Mutations in a nanobody designed against a Gimesia transcriptional repressor

The target was a transcriptional repressor from Gimesia, or possibly one domain of it: MIRRNRSYLEEFAIRIREHNLFKATRERLLIVRHIHEQYRQRESFTGVDVAESIKVATPRRVSLSTVYRTLRCLVEVELLDRLEQEPSSQSDPPLILYCLPVAWRD

The starting nanobody, numbered sequentially rather than by an antibody scheme, was: EVQLVESGGGLVQPGRSLTLSCAASGFTIGTGDSGWYRQAPGKQRELVAAIQGGVTAYADSVKGRFTISRDNAKNSIYLQMNSLRPEDTALYYCAREFRSGGKRYLVWGQGTQVTVSS

Here is the predicted structure of the unmutated complex.
């Protein structure tokens, strides 16, 4: 078990203020909390993973664009890392993966 | 060349304190994602403490006794270990997470041994 001096949501609120970003909507805050709760034990995940898992976690429909805007904000404030797999040798398109910093993984 | 070098390990009595240091060369520690890990004989390597920006994270077994810190002027991270117990005996590693070319990887130090016994 890992213990932290702040929750993921608390740190997000601090960092959006420090980056002079507008306060996040309630919907975006729900997505932020969900990401850490759902993926804190995962090496990586995709934006589609988040979009699908949030549907189970909330009765509210969340648009794909809201999910990706939230992911972009988390990357900007360094609460999420965005990784792009190198193209395979001949056929696969790049895959975009996200992972939590080590300080935020269990 | 990117390198991490741990130091400060040793043999100490239970209840005593020890400070581990991890000096970085070839890159700047900055506010990046750094941590201390340990591996006891016969066990898997485990996270002890991590620091990223202003956030610290601790394994439950060491919370309240260990403190991770960063000194950017010395390009180093530290682990202050207080109230040491025999179960803290392990090889302690410093690690820094990097991203390059869309990939994530860890740079590890060589490890420094901490032995806590009467």
């Amino acid at each position: 078990m890992i213990r932290r001096n702040r929750s993921y949501l608390e740190e997000f609120a601090i960092r959006i203020r420090e980056h002079n970003l507008f306060k996040a909507t309630r919907e975006r805050l729900l997505i932020v909390r969900h990401i850490h709760e759902q993926y804190r034990q995962r090496e990586s995940f995709t934006g589609v993973d988040v979009a699908e898992s949030i549907k189970v976690a909330t009765p509210r429909r969340v648009s794909l664009s809201t999910v990706y805007r939230t992911l972009r904000c988390l990357v900007e404030v360094e609460l999420l890392d965005r990784l792009e797999q190198e193209p395979s040798s001949q056929s696969d398109p790049p895959l975009i993966l996200y992972c939590l910093p080590v300080a935020w993984r269990d | 060349e990117v390198q991490l070098v741990e130091s400060g390990g040793g043999l100490v009595q239970p209840g005593r304190s020890l400070t581990l240091s991890c000096a970085a060369s070839g890159f700047t520690i900055g506010t990046g994602d750094s941590g201390w890990y340990r591996q006891a004989p016969g066990k898997q390597r485990e996270l002890v403490a991590a620091i990223q920006g202003g956030v610290t994270a601790y394994a439950d077994s060491v919370k309240g006794r260990f403190t991770i810190s960063r000194d950017n002027a010395k390009n180093s991270i530290y682990l202050q270990m207080n109230s040491l117990r025999p179960e803290d005996t392990a090889l302690y590693y410093c690690a820094r997470e990097f991203r390059s070319g869309g990939k994530r990887y860890l740079v590890w130090g060589q490890g420094t041994q901490v032995t806590v016994s009467s």

All structures and binding outcomes described here were computed, and none rests on an experimental measurement.

The first round introduced D33E into CDR1 of the binder, where Asp33 lay against target Pro101 and Val102 and hydrogen-bonded to the backbone of Val102 and Ala103. On this prediction, D33E would make binding much weaker. No reliable complex was obtained. Since glutamate keeps the charge, its extra methylene group probably carried the carboxylate out of position for those backbone bonds.

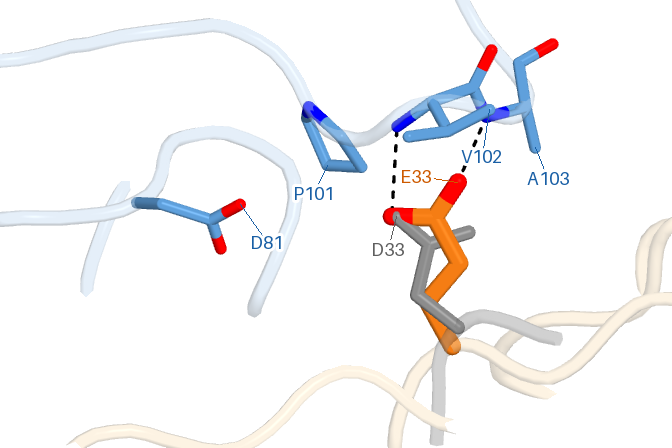
D33E beside target Asp81, Pro101, Val102 and Ala103, with the old side chain gray, the new one orange and target residues blue. Each close-up shows one of several predicted models, with close polar atoms joined by dashes; the description keeps to bonds found in a majority of the models.

Round 2 tested D33Y, replacing the same aspartate and its contacts along target Pro101 to Ala103 with an aromatic ring. Per the model, binding moved sharply downward relative to the starting design, which remained the parent sequence. The binder could not be placed with confidence. Tyrosine was probably too bulky to sit so close to the target backbone.

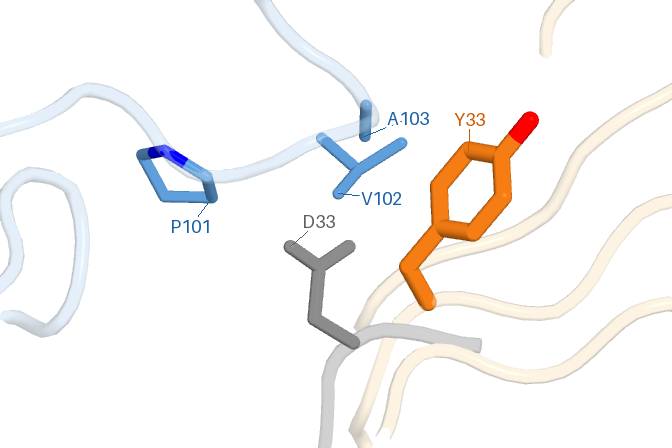
D33Y with target Pro101, Val102 and Ala103.

Round 3 made V55L/Y58R in CDR2. Binder Val55 had rested against target Glu11 and Trp104, while binder Tyr58 paired its backbone with that of target Arg3. Carrying both mutations, the nanobody was predicted to be a far weaker binder than the parent sequence. Its placement was uncertain. Leucine may have crowded the valine site, or arginine may have been repelled by target Arg3, but the effects could not be separated.

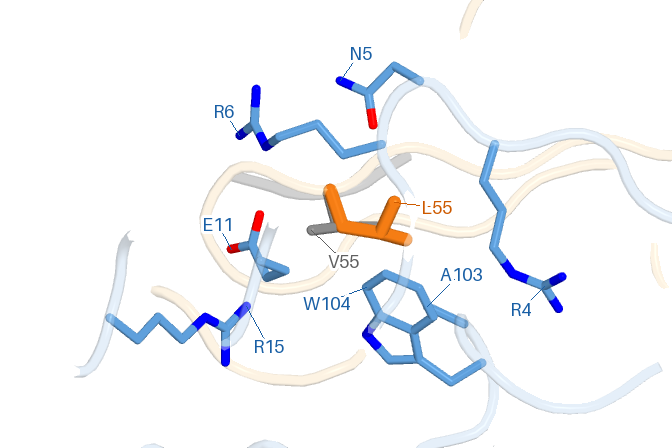
V55L among target residues including Arg6, Glu11 and Trp104.

In round 4, Q52A truncated a CDR2 glutamine that hydrogen-bonded to target Arg15 and the backbone of Glu78 and leaned on Pro101. The computed outcome was a greatly destabilized complex. No dependable structure emerged, plausibly because a methyl group offers neither the reach nor the polar atoms to link these separate parts of the target chain.

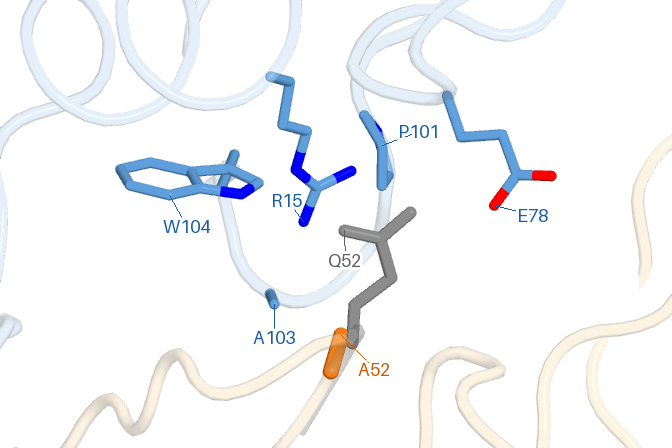
Q52A near target residues including Arg15, Glu78 and Pro101.

Round 5 applied V55Y to the binder valine lying against target Glu11 and Trp104. The mutation made predicted binding much weaker, and the starting design was again kept. There was no trustworthy pose to inspect, but a site suited to a compact, branched side chain may have had little room for a phenol ring.

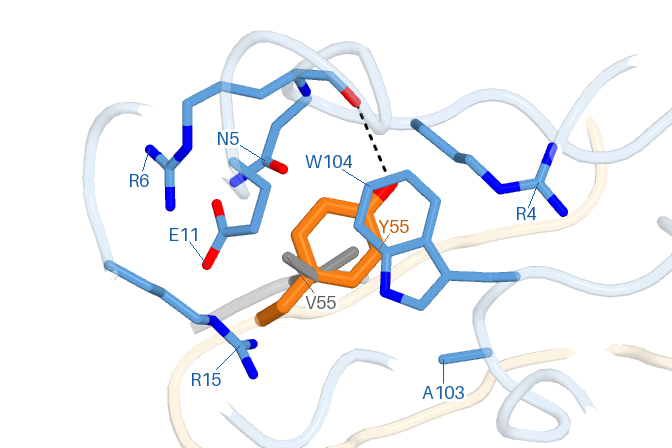
V55Y among target residues including Arg6, Glu11 and Trp104.

Round 6 combined G54R/K103Y. Gly54 in CDR2 had hydrogen-bonded through its backbone to target Asn5 and Arg6, and Lys103 in CDR3 only grazed target Leu83. Introduced into the binder, the pair gave an improved predicted affinity, and this variant became the parent sequence.

Binder Arg54 kept the backbone bond to target Asn5, lay along Arg6 and Glu11, and formed salt bridges with Glu11 and Glu18. Reaching these acids on the target helix may have outweighed the nearby positive charges of target Arg6 and Arg15. Meanwhile, binder Tyr103 settled against target Gln85, and binder Arg104 gained a hydrogen bond to the backbone of target Leu100. Neither mutation was tested alone, so the credit belonged to the pair.

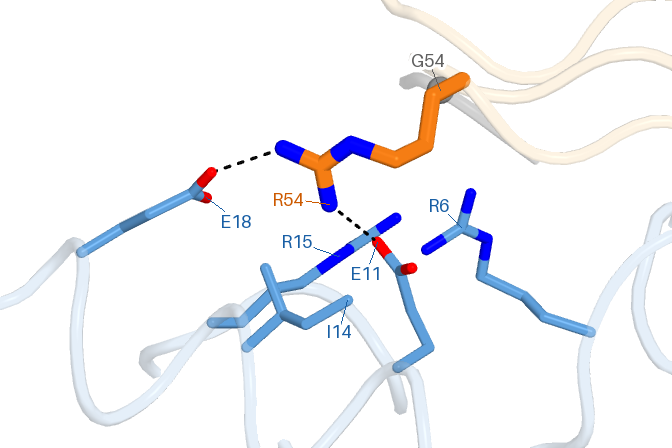
G54R with target Arg6, Glu11, Ile14, Arg15 and Glu18.

Round 7 introduced E97S in CDR3, where Glu97 had sat near the similarly charged target Asp81. On this prediction, E97S would make binding stronger, and it joined G54R/K103Y in the parent sequence. Ser97 made no persistent contact with the target, and elsewhere binder Lys63 was again close to target Arg3. The likely benefit was relief of repulsion between carboxylates, which requires no new bond across the interface.

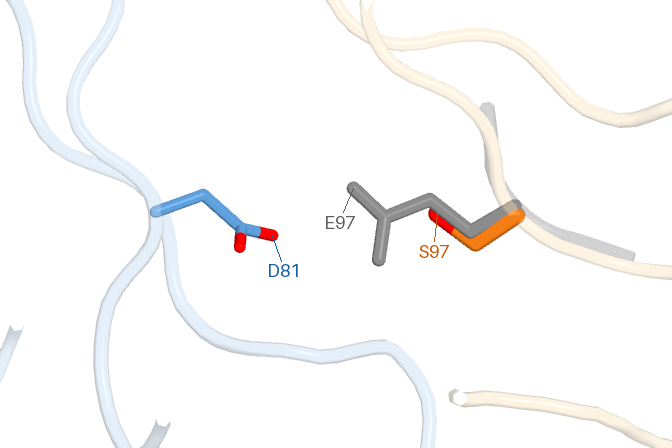
E97S with target Asp81.

Round 8 tested D33V/Y58S, altering the binder aspartate that held the backbone of target Val102 and Ala103 and the tyrosine whose backbone paired with target Arg3. Modelled binding fell far below that of the parent sequence, and the binding mode was unresolved. Valine cannot make the side-chain hydrogen bonds of aspartate, which offered one explanation, although losing the tyrosine ring might also have contributed.

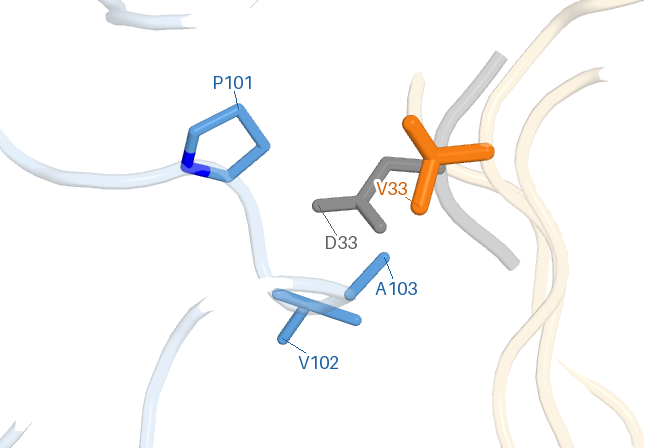
D33V with target Pro101, Val102 and Ala103.

In round 9, Q52D put an acid in place of the binder glutamine spanning target Arg15, Glu78 and Pro101. With this mutation, the nanobody was expected to bind far more weakly than the parent sequence. Binder Asp52 formed a salt bridge with target Arg15 but lost the other contacts. Aspartate is shorter and lacks the amide hydrogen-bond donor, and a complementary charge apparently could not compensate.

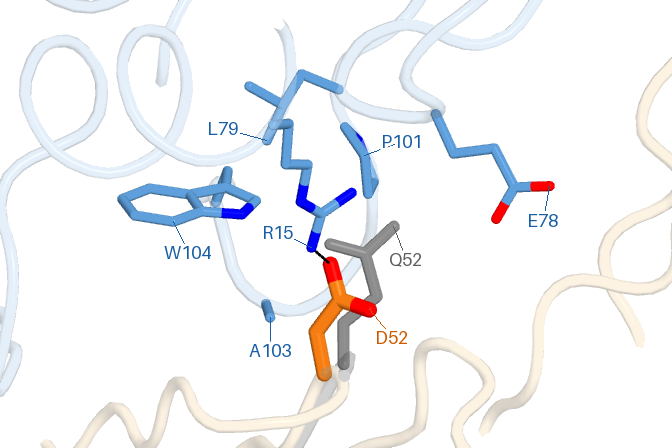
Q52D near target residues including Arg15, Glu78 and Pro101.

Round 10 made G102L/Y103W in CDR3. In the current parent sequence, the backbone of Gly102 hydrogen-bonded to target Gln85, and Tyr103 only brushed target Leu83. The predicted outcome was a less stable complex. Binder Leu102 met target Glu84 but gave up the Gln85 bond, while binder Trp103 merely skimmed target Leu83 and Glu84. Binder Asp33 also lay near the like charge of target Asp81. The added bulk seemingly bought too little packing to offset these changes.

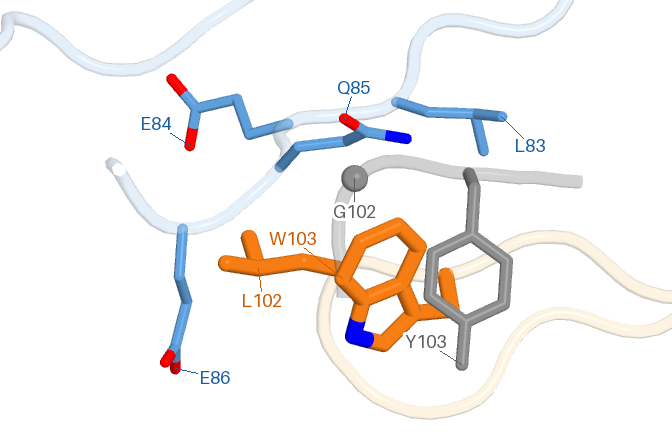
G102L/Y103W with target Leu83 to Glu86, the old binder overlaid on the new pose.

Round 11 repeated Q52A on the current parent sequence, whose glutamine still contacted target Arg15, Glu78 and Pro101. The mutation made computed binding much weaker. This time a pose was available, in which binder Ala52 scarcely reached target Arg15 and Ala103, and binder Arg104 no longer rested on target Cys99. The mutations carried forward had apparently not made the glutamine's hydrogen bonds dispensable.

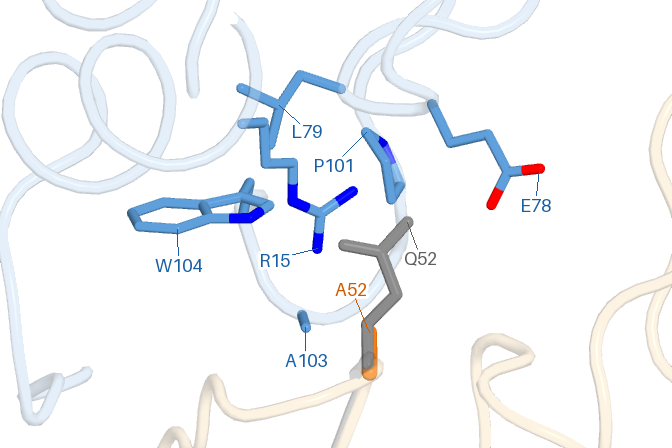
Q52A near target residues including Arg15, Glu78 and Ala103.

Round 12 tried Q52N, shortening by a methylene group the binder amide that linked target Arg15, Glu78 and Pro101. The resulting predicted affinity was compromised, though less severely than with alanine or aspartate. Binder Asn52 retained the hydrogen bond to target Arg15 but lost Glu78 and Pro101, and the bond from binder Gly102 to target Gln85 also disappeared. This suggested that the amide did part of the work and glutamine's length the rest.

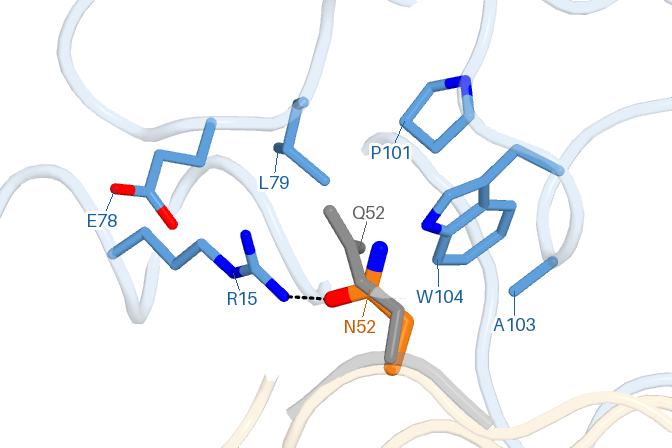
Q52N near target residues including Arg15, Glu78 and Pro101.

In round 13, Q52G/R54G removed both that glutamine side chain and the binder arginine that formed salt bridges with target Glu11 and Glu18. On this prediction, the pair would make binding far weaker. No convincing arrangement of the complex was found. Lost polar contacts and a more flexible CDR2 were plausible causes, but the sensitivity of position 52 left the cost of R54G unknown.

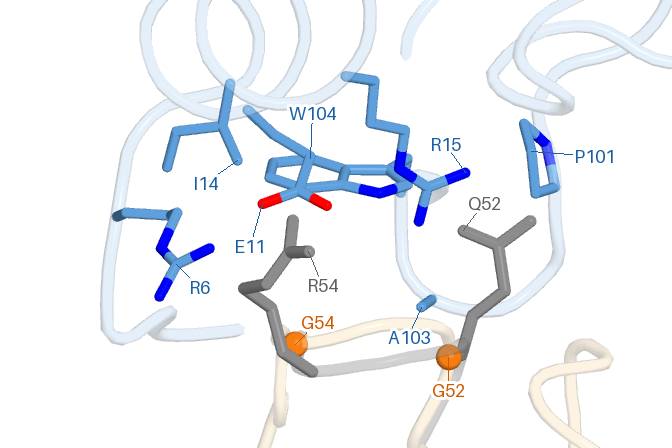
Q52G/R54G near target residues including Arg6, Glu11, Arg15 and Pro101.

Round 14 introduced D33F/V55W. Binder Asp33 had engaged target Pro101 to Ala103, and binder Val55 sat against target Arg6, Glu11 and Trp104. Per the model, binding moved steeply downward from the parent sequence.

The nanobody shifted on the target. Its Trp55 contacted target Arg4, Glu11, Ala103 and Trp104, but its Phe33 made only glancing contact with target Glu78 and Ala103. Binder Leu47 replaced Ala50 against target Ala103, and binder Gln52 left target Pro101 and the Glu78 backbone, bonding instead to the Glu78 side chain. The large rings probably forced a poorer overall fit, despite the tryptophan's broad contact.

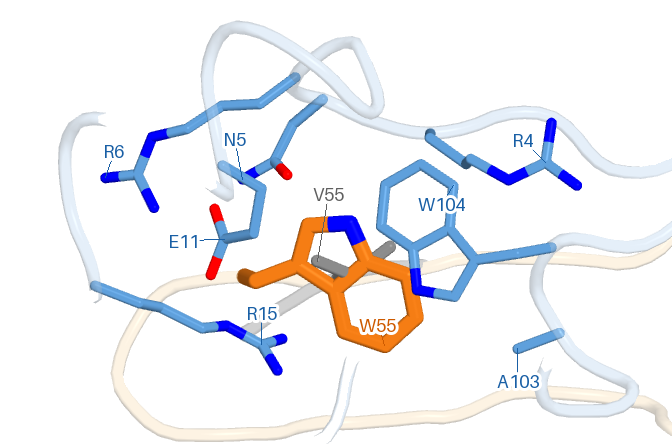
V55W among target residues including Arg4, Glu11, Ala103 and Trp104.

Round 15 tested I51S at a CDR2 residue in marginal contact with target Ala103. Carrying it, the nanobody was predicted to bind about as well as the parent sequence, which was retained. The serine's contact was equally slight. Elsewhere, binder Tyr37 met target Val102 and binder Gln52 traded packing against target Pro101 for a hydrogen bond to Trp104, while CDR3 lost contacts with target Leu83 and Gln85. The isoleucine itself probably contributed little to the interface.

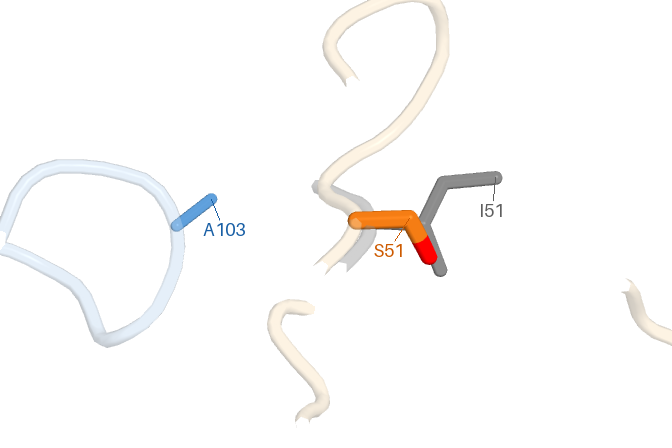
I51S with target Ala103.

Round 16 combined D33S/Q52A, changing the binder residues that hydrogen-bonded to the target backbone at Val102 and Ala103 and at Glu78, respectively. The modelled outcome was a severe destabilization of the complex, with no well-defined pose. Since Q52A alone had been very costly, this round could not show whether serine might substitute for aspartate.

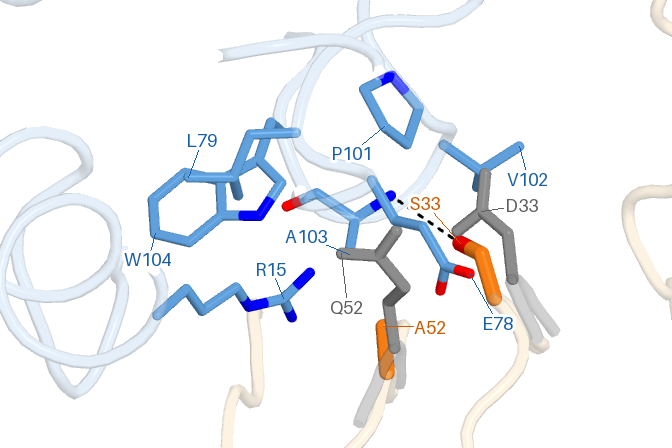
D33S/Q52A near target residues including Arg15, Glu78, Val102 and Ala103.

In round 17, Q52N/V55Y shortened the binder glutamine reaching target Arg15, Glu78 and Pro101 and enlarged the valine beside target Arg6, Glu11 and Trp104. Together they made expected binding much weaker. The binder's position could not be established. Each mutation had been unfavorable alone, and shortening one side chain apparently did nothing to accommodate the other.

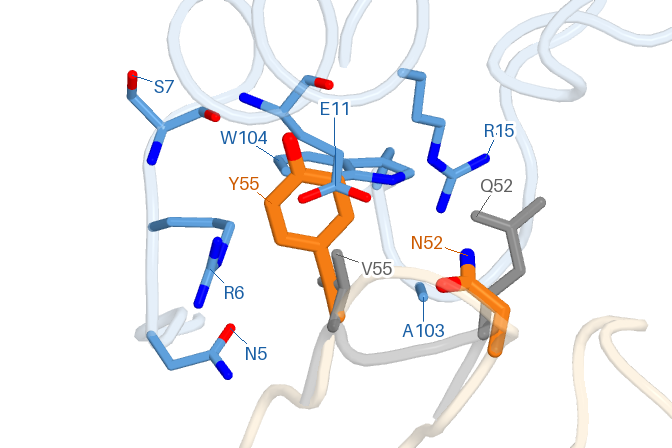
Q52N/V55Y overlaid on the earlier design's pose, near target residues including Arg6, Glu11, Arg15 and Trp104.

Round 18 applied D33V alone to the binder aspartate bonded to the backbone of target Val102 and Ala103. Introduced into the parent sequence, it gave a heavily compromised predicted affinity and no credible pose. D33V was therefore sufficient for a large loss without Y58S. Taken with the glutamate and tyrosine variants, this implied that the site needed both a short side chain and hydrogen-bond acceptors.

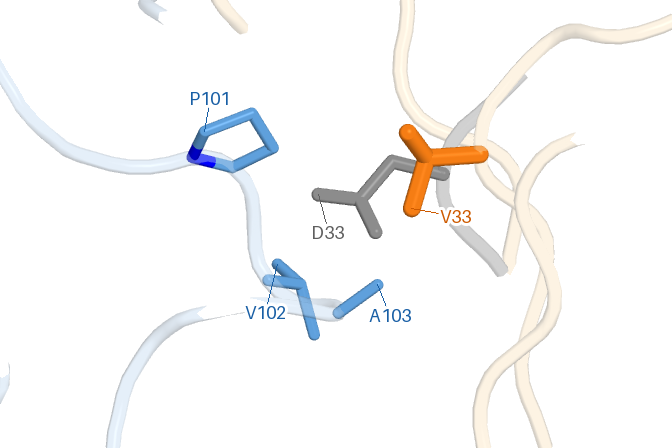
D33V beside target Pro101, Val102 and Ala103.

Round 19 made L106P at a CDR3 leucine that lightly touched target Val102. On this prediction, L106P would make binding weaker. The proline had no lasting target contact, and binder Gln52, Arg99 and Gly102 lost their respective contacts with target Pro101, Leu83 and Gln85. Proline may have strained the loop, but the same losses accompanied the neutral I51S, so the contacts did not explain the result.

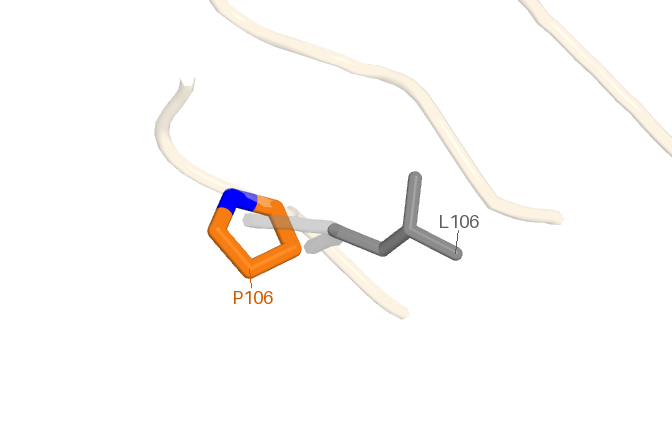
L106P with the old binder overlaid on the new pose and no target residue near enough to draw.

The best design overall was the round 7 variant, G54R/E97S/K103Y, which had a confidently modelled interface and was predicted to bind far better than the starting nanobody. Its sequence was: EVQLVESGGGLVQPGRSLTLSCAASGFTIGTGDSGWYRQAPGKQRELVAAIQGRVTAYADSVKGRFTISRDNAKNSIYLQMNSLRPEDTALYYCARSFRSGGYRYLVWGQGTQVTVSS

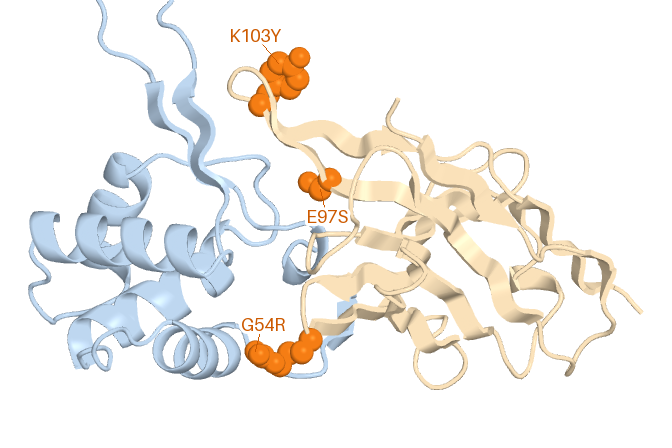
The whole final complex, with the target pale blue, the binder pale orange and side chains differing from the start as orange spheres.

Against this target, the predictions favored a binder with a short carboxylate at Asp33, facing the backbone of target Val102 and Ala103, and a long neutral amide at Gln52, spanning target Arg15, Glu78 and Pro101. Even the closest chemical relatives fared worse at both positions. They also favored a compact Val55 against target Glu11 and Trp104. Beside it, binder Thr56, Tyr58 and Asp60 paired backbone to backbone with target Asn5, Arg3 and Met1.

Around this core, the predictions favored charges that complemented the target's acids. Binder Arg54, introduced together with Tyr103, reached target Glu11 and Glu18, while target Asp81 was met by binder Arg99 and Arg104, with a small neutral residue preferred to an acid at binder position 97. Binder position 51 tolerated serine. The changes to avoid in the binder, on these predictions, were aromatic rings at 33 or 55, a longer or nonpolar side chain at 33, a shorter one at 52, combined enlargement of 102 and 103, and proline at 106.